Computed effects of sequential substitutions in a nanobody directed at a probable Fe(2+)-trafficking protein

The target is a probable Fe(2+)-trafficking protein from Betaproteobacteria; the sequence shown may be one domain of it. Residues of both chains are numbered sequentially along the sequences given here, so nanobody positions do not follow an antibody numbering scheme.

Target sequence: MGKMINCIKLGVESEGLDFPPVPGELGQKILDNVSKEAWQAWLKQQTMIINENRLNLSEEAARKYLRQQMEYYFFAGK

Starting nanobody (VHH), the first template: QVQLQESGGGLVQAGGSLRLSCAASGTISSITVTGWYRQAPGKQREWVAGIDGDGETLYADFVKGRFTISRDNAKNTVFLQMNSLKPEDTAVYYCNRFDLLYPYDDPPWGKGTQVTVSS

All structures, and all judgements of whether a substitution strengthens, weakens or preserves binding, come from computation and not from experiment.

The first variant carries Y104F, in CDR3 of the binder. Its affinity for the target is predicted to be maintained. The substitution removes the tyrosine hydroxyl and keeps the aromatic ring. Neither the template nor the variant has a reliably modelled binding position, so no contact can be assigned to either side chain; the result suggests only that the hydroxyl matters little here. The template is unchanged.

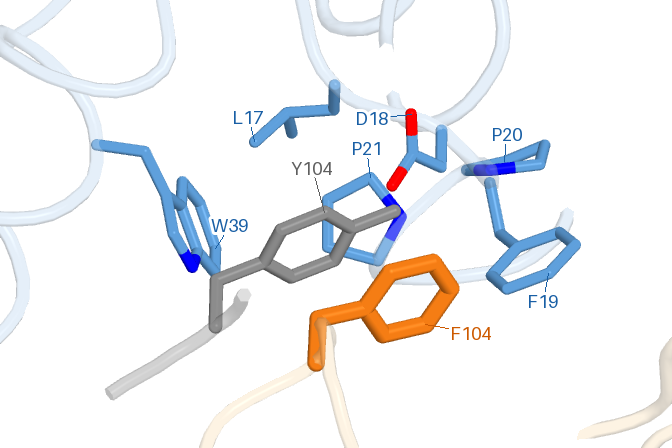
Close-up of Y104F, with the old side chain in gray, the new one in orange and target residues, among them F19, P21 and W39, in blue. These views use one predicted model apiece and draw its polar contacts as dashes; the text counts only contacts that most of the models share.

The next variant carries D54L, in CDR2. The predicted outcome is a loss of affinity. Leucine replaces a negatively charged side chain with a nonpolar one of similar size, so the loss may reflect the missing charge. With no dependable placement of either binder, that partner cannot be named from this comparison. The starting design remains the template.

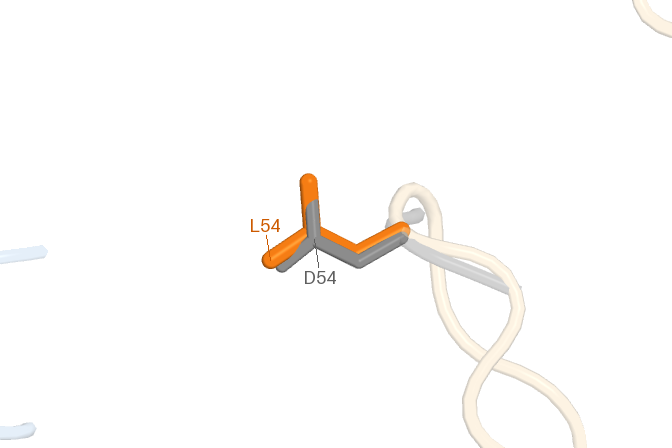
Close-up of D54L, with the old binder laid onto the new pose and no target residue close enough to be drawn.

D54E, at the same CDR2 position, is predicted to render the binder less potent than the template. Glutamate keeps the negative charge but is longer by one methylene group. Charge alone therefore does not seem to be enough, and side-chain length may matter too, although the models again give no trustworthy contacts. The template stays as it was.

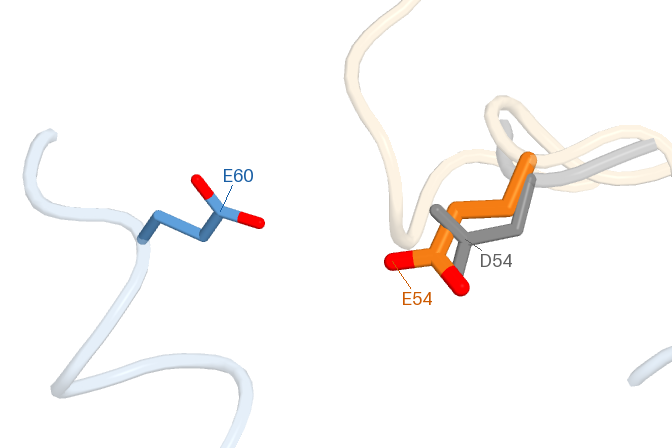
Close-up of D54E, with the old binder laid onto the new pose and target residue E60 drawn.

G53S/Y104W combines a CDR2 substitution with one in CDR3. The variant's affinity for the target is predicted to decrease. Serine adds a small polar side chain where glycine has none, and tryptophan enlarges the aromatic group at 104. The two changes are made together and neither binder is placed with confidence, so the loss cannot be assigned to one of them. The template is retained.

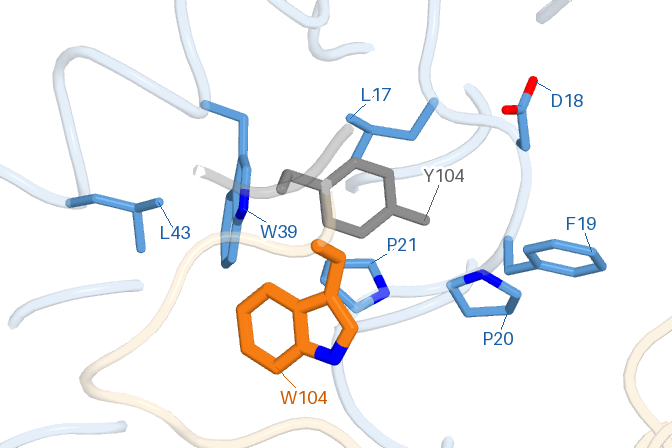
Close-up of Y104W from the G53S/Y104W variant, with target residues including F19, P21, W39 and L43.

G50N lies in CDR2. The predicted outcome is a large gain of affinity. Glycine has no side chain to offer, whereas the N50 side chain hydrogen-bonds to the backbone of target P20 and rests against P23. This is also the first variant with a confidently modelled interface. The added hydrogen bond and contact surface plausibly account for much of the gain. G50N becomes the template.

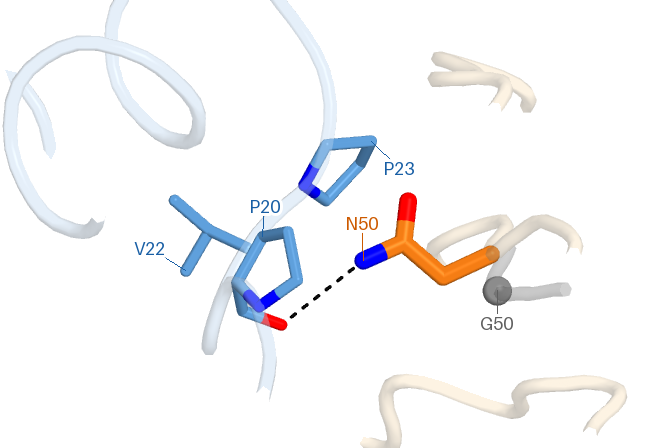
Close-up of G50N, with target residues P20, V22 and P23.

D54Y returns to CDR2 position 54, now in the N50 background. It is predicted to render the binder far less potent than the template. In the template, D54 forms a salt bridge with target R63. Tyrosine is uncharged and cannot replace it, and the variant no longer has a reliable modelled position. Loss of the ionic pair is a likely contributor. The N50 design remains the template.

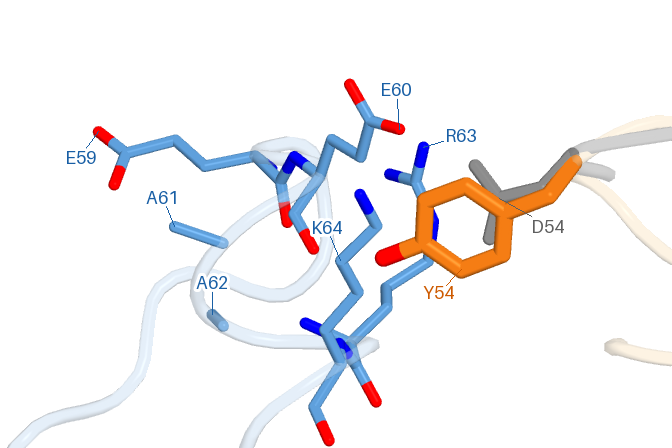
Close-up of D54Y, with the variant laid onto the earlier design's pose and target residues including E60 and R63.

E56L is another CDR2 substitution. The variant's affinity for the target is predicted to increase. E56 lies against target P23; L56 keeps that contact and adds one with R67, while the neighboring D54 gains a salt bridge with R67. A nonpolar side chain probably suits the proline surface better than a charged one. E56L is carried forward, giving a template with N50 and L56.

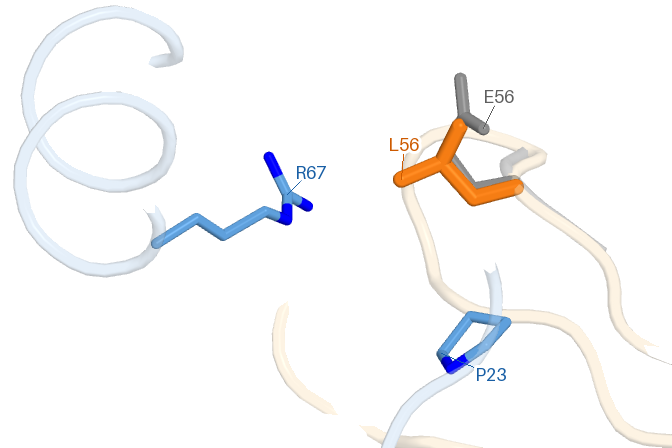
Close-up of E56L, with target residues P23 and R67.

I31K is in CDR1. The predicted outcome is a large loss of affinity. I31 sits against target L57 and R63, a nonpolar residue and a positively charged one. Lysine would bring a second positive charge towards R63 and give up the hydrophobic character facing L57, which plausibly explains why a confident interface is no longer modelled. The template keeps I31.

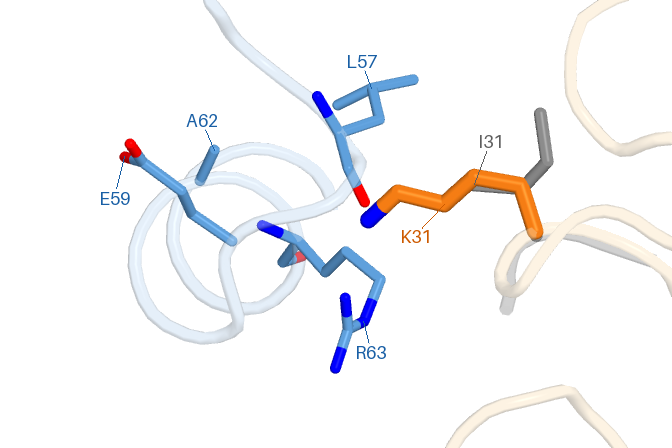
Close-up of I31K, with the variant laid onto the earlier design's pose and target residues including L57 and R63.

L56M exchanges one flexible nonpolar side chain in CDR2 for another. It is predicted to leave the binder about as potent as the template. M56 still meets target P23, but touches G24 where leucine touches R67. Elsewhere, the hydrogen bond from binder S30 to the backbone of L57 disappears. The shared nonpolar character of the two residues may explain the similar ranking. L56 is retained.

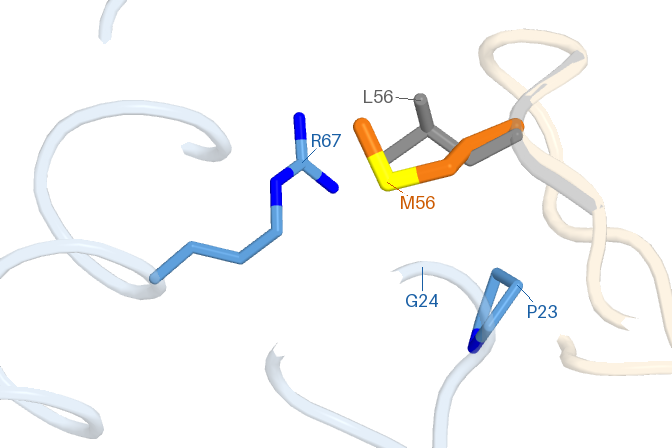
Close-up of L56M, with target residues P23, G24 and R67.

S30A/Y104L pairs a CDR1 substitution with one in CDR3. The variant's affinity for the target is predicted to increase. S30 hydrogen-bonds to R63 and to the backbone of L57; A30 loses both bonds and keeps only its contact with R63. Y104 lies against target D18, whereas L104 has no steady contact. Binder F98, however, now reaches F19. Lost hydrogen bonds do not explain a gain, and the two substitutions are not separated, so the source of the improvement stays open. Both enter the template.

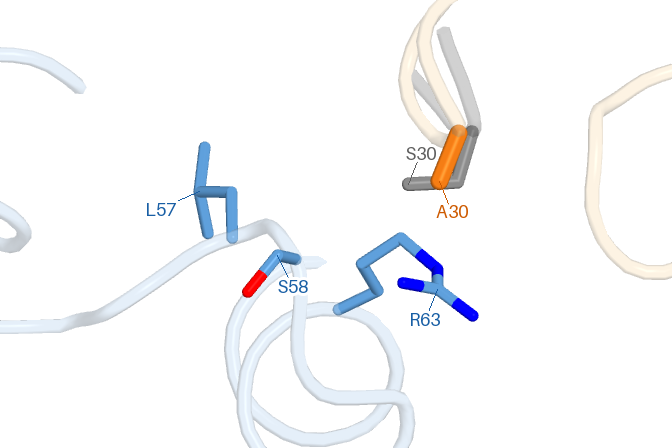
Close-up of S30A from the S30A/Y104L variant, with target residues L57, S58 and R63.

D54N/L100F changes CDR2 and CDR3 together. The predicted outcome is a large loss of affinity. D54 forms salt bridges with target R63 and R67, despite the like charge of nearby E60. N54 has no charge and instead meets L17 and F19, with hydrogen bonds to the backbone of D18 and F19. L100 lies against V22 and hydrogen-bonds to Q46 through its own backbone; F100 moves to L57, R63 and L66. The whole binding pose differs, so the lost salt bridges may contribute, but the effects cannot be divided. The template is unchanged.

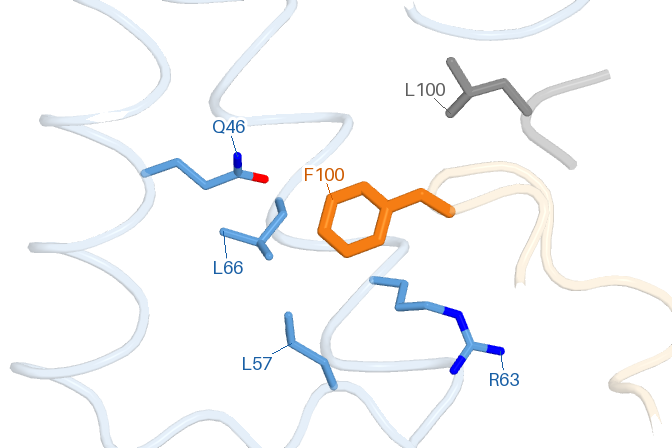
Close-up of L100F from the D54N/L100F variant, with the old binder laid onto the new pose and target residues Q46, L57, R63 and L66.

I51V shortens a nonpolar CDR2 side chain by one carbon. It is predicted to make the binder neither more nor less potent than the template. Both isoleucine and valine have only a marginal contact with target P23, so a small effect is unsurprising. I51 stays in the template.

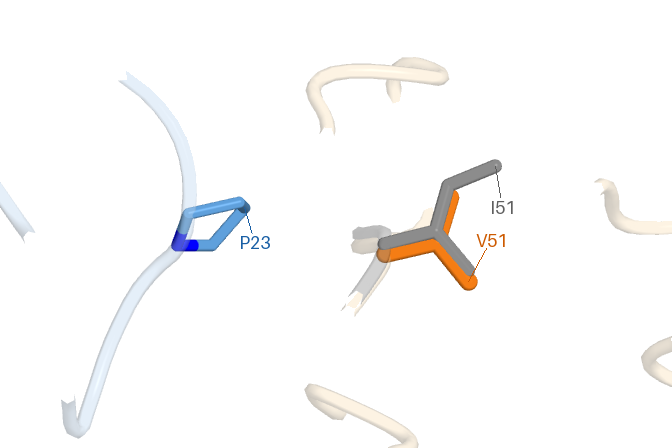
Close-up of I51V, with target residue P23.

D54W places a large aromatic residue at CDR2 position 54. The variant's affinity for the target is predicted to decrease greatly. Tryptophan cannot form the salt bridges that D54 makes with R63 and R67, and the variant lacks a dependable modelled interface. As with tyrosine, loss of the negative charge is a plausible cause. D54 is kept.

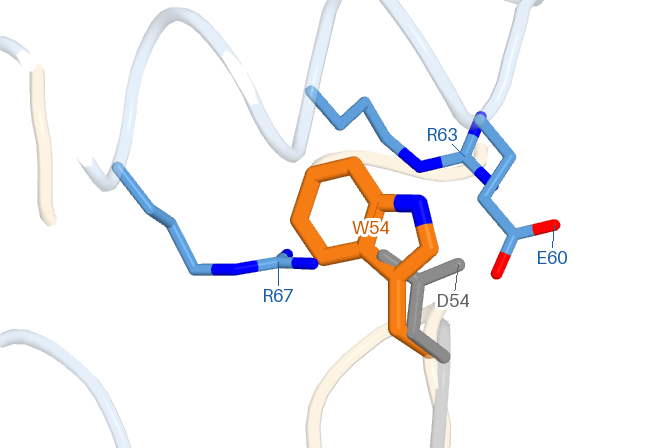
Close-up of D54W, with the variant laid onto the earlier design's pose and target residues E60, R63 and R67.

L56P/L58M alters two CDR2 positions. The predicted outcome is a large loss of affinity. P56 still touches target P23, and M58 keeps P20, P23 and Q28 but loses G27. The pose shifts: I31 leaves L57 and R63, and D54 loses its salt bridge with R67, while F98 gains P21. These losses may outweigh the one gain, though which substitution causes them is unresolved. The template is retained.

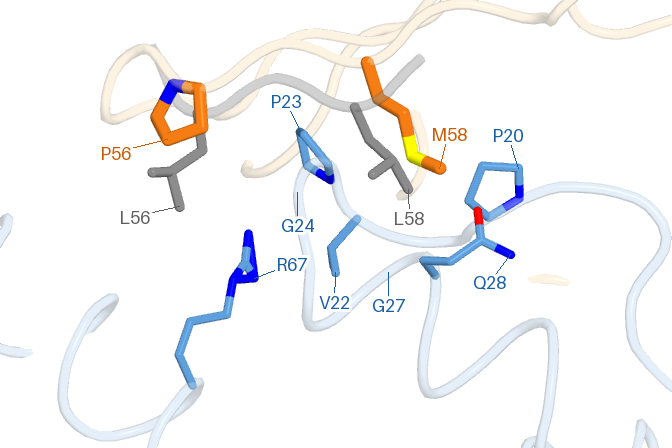
Close-up of L56P/L58M, with target residues including P20, P23, G27, Q28 and R67.

N50F tests an aromatic side chain at CDR2 position 50. It is predicted to render the binder far less potent than the template. F50 touches F19, P20 and P23, a wider nonpolar contact than N50 has, but it cannot make the side-chain hydrogen bond to the P20 backbone. I31 also loses R63 and P103 loses L43, although W47 and F98 gain contacts with L31 and P21. The missing hydrogen bond is a likely part of the cost. N50 remains.

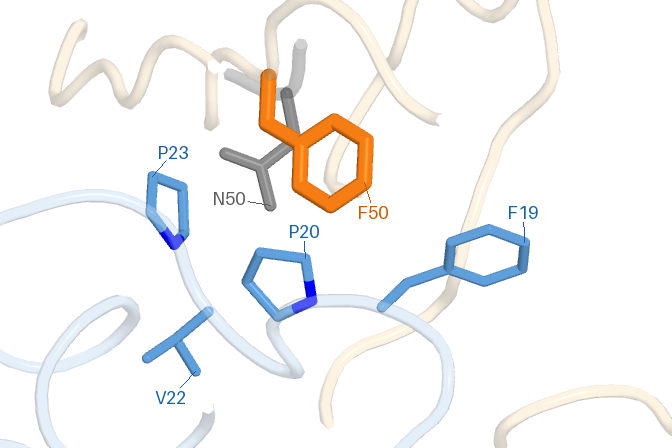
Close-up of N50F, with target residues F19, P20, V22 and P23.

L56F enlarges the nonpolar CDR2 side chain at position 56. The variant's affinity for the target is predicted to decrease greatly. Both leucine and phenylalanine rest against target P23, so the listed contacts do not explain the size of the loss. The bulk of the aromatic ring may be poorly accommodated. The template keeps L56.

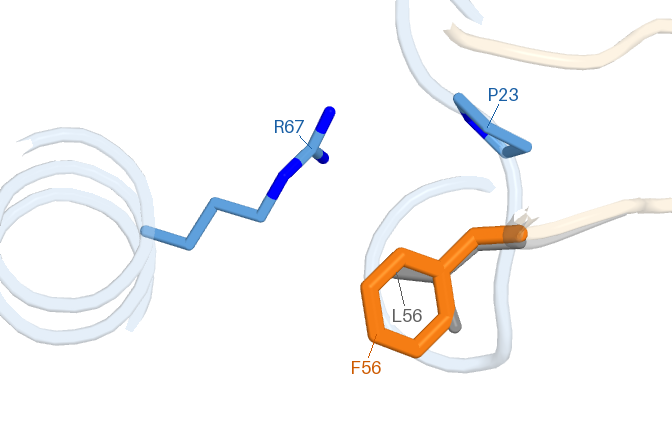
Close-up of L56F, with target residues P23 and R67.

Y59P lies near the end of CDR2. The predicted outcome is no clear change in affinity. Y59 has no steady contact with the target, and P59 only grazes Q28. The contact between I31 and R63 is lost without a visible penalty. Position 59 appears peripheral, and Y59 is retained.

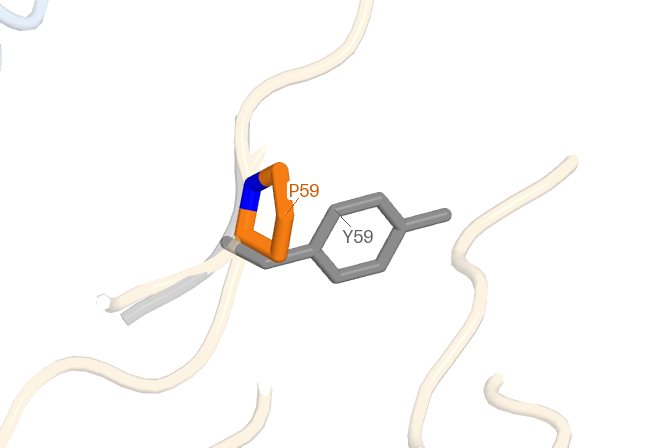
Close-up of Y59P, with no target residue close enough to be drawn.

F98H is in CDR3. It is predicted to render the binder more potent than the template. F98 lies against target F19; H98 keeps that contact, adds P21, and hydrogen-bonds to the P21 backbone through its side chain. Histidine is aromatic and polar at once, which may suit this site, and the gain comes despite the loss of the I31 contact with R63. F98H joins the template.

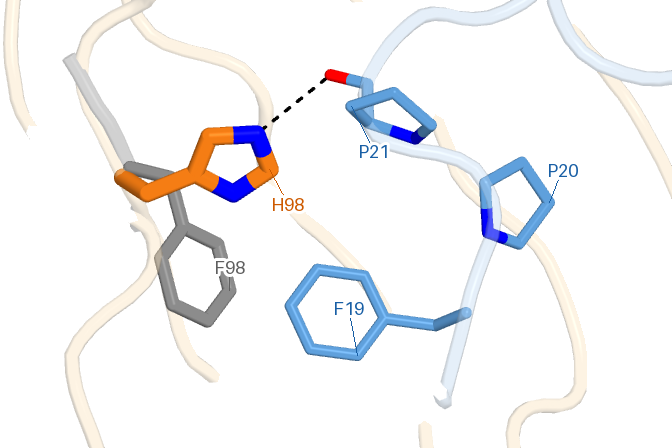
Close-up of F98H, with target residues F19, P20 and P21.

L101H, also in CDR3, puts a polar ring in place of a nonpolar side chain. The variant's affinity for the target is predicted to be maintained. L101 touches L57, while H101 has only a slight contact with L43. L100 shifts from V22 to Q46 and L57, and I31 regains R63, but P103 loses L43 and L104 loses F19. These gains and losses may roughly cancel. The template keeps L101.

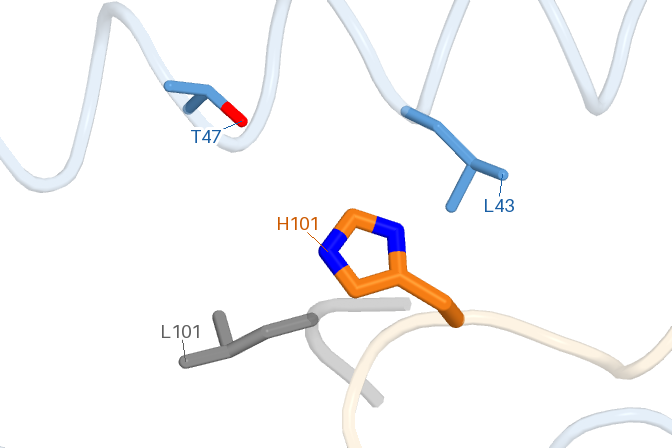
Close-up of L101H, with the old binder laid onto the new pose and target residues L43 and T47.

The best design overall is therefore the F98H variant, which carries S30A, G50N, E56L, F98H and Y104L relative to the start. It is predicted to bind far better than the starting nanobody, with a confidently modelled interface.

Final nanobody: QVQLQESGGGLVQAGGSLRLSCAASGTISAITVTGWYRQAPGKQREWVANIDGDGLTLYADFVKGRFTISRDNAKNTVFLQMNSLKPEDTAVYYCNRHDLLYPLDDPPWGKGTQVTVSS

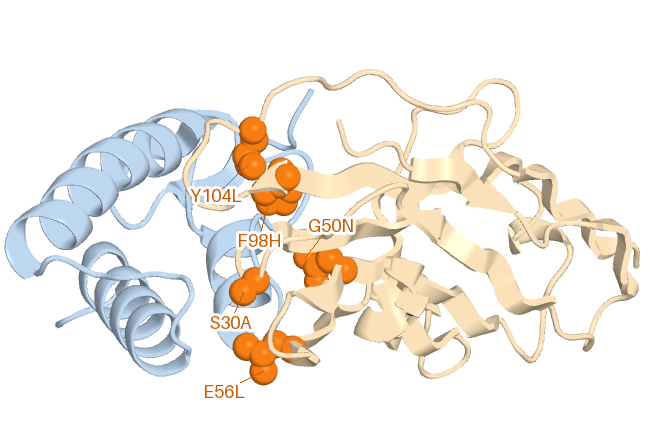
The whole final complex, with the target in pale blue, the binder in pale orange and the side chains that differ from the start shown as orange spheres.

For this target, the predictions favor a binder that matches two kinds of surface. Around F19, P20, P21 and P23, they favor nonpolar or aromatic contact combined with side chains that hydrogen-bond to exposed backbone: asparagine at position 50, where glycine and phenylalanine both fare worse, and histidine at 98, where phenylalanine fares worse. Position 56, against P23, favors leucine or methionine over glutamate or phenylalanine; proline there is tested only alongside L58M.

Around R63 and R67, the predictions favor a negative charge, supplied by D54. Leucine, glutamate, tyrosine and tryptophan all lower the ranking at this position, as does asparagine in combination with L100F, so aspartate's length as well as its charge may matter. The adjacent I31 favors a nonpolar side chain near L57, and lysine beside R63 is best avoided.

Positions 51, 59 and 101 tolerate the single substitutions tried. At 104, phenylalanine matches tyrosine in the starting design, but the value of leucine remains tied to S30A, just as the cost of tryptophan remains tied to G53S.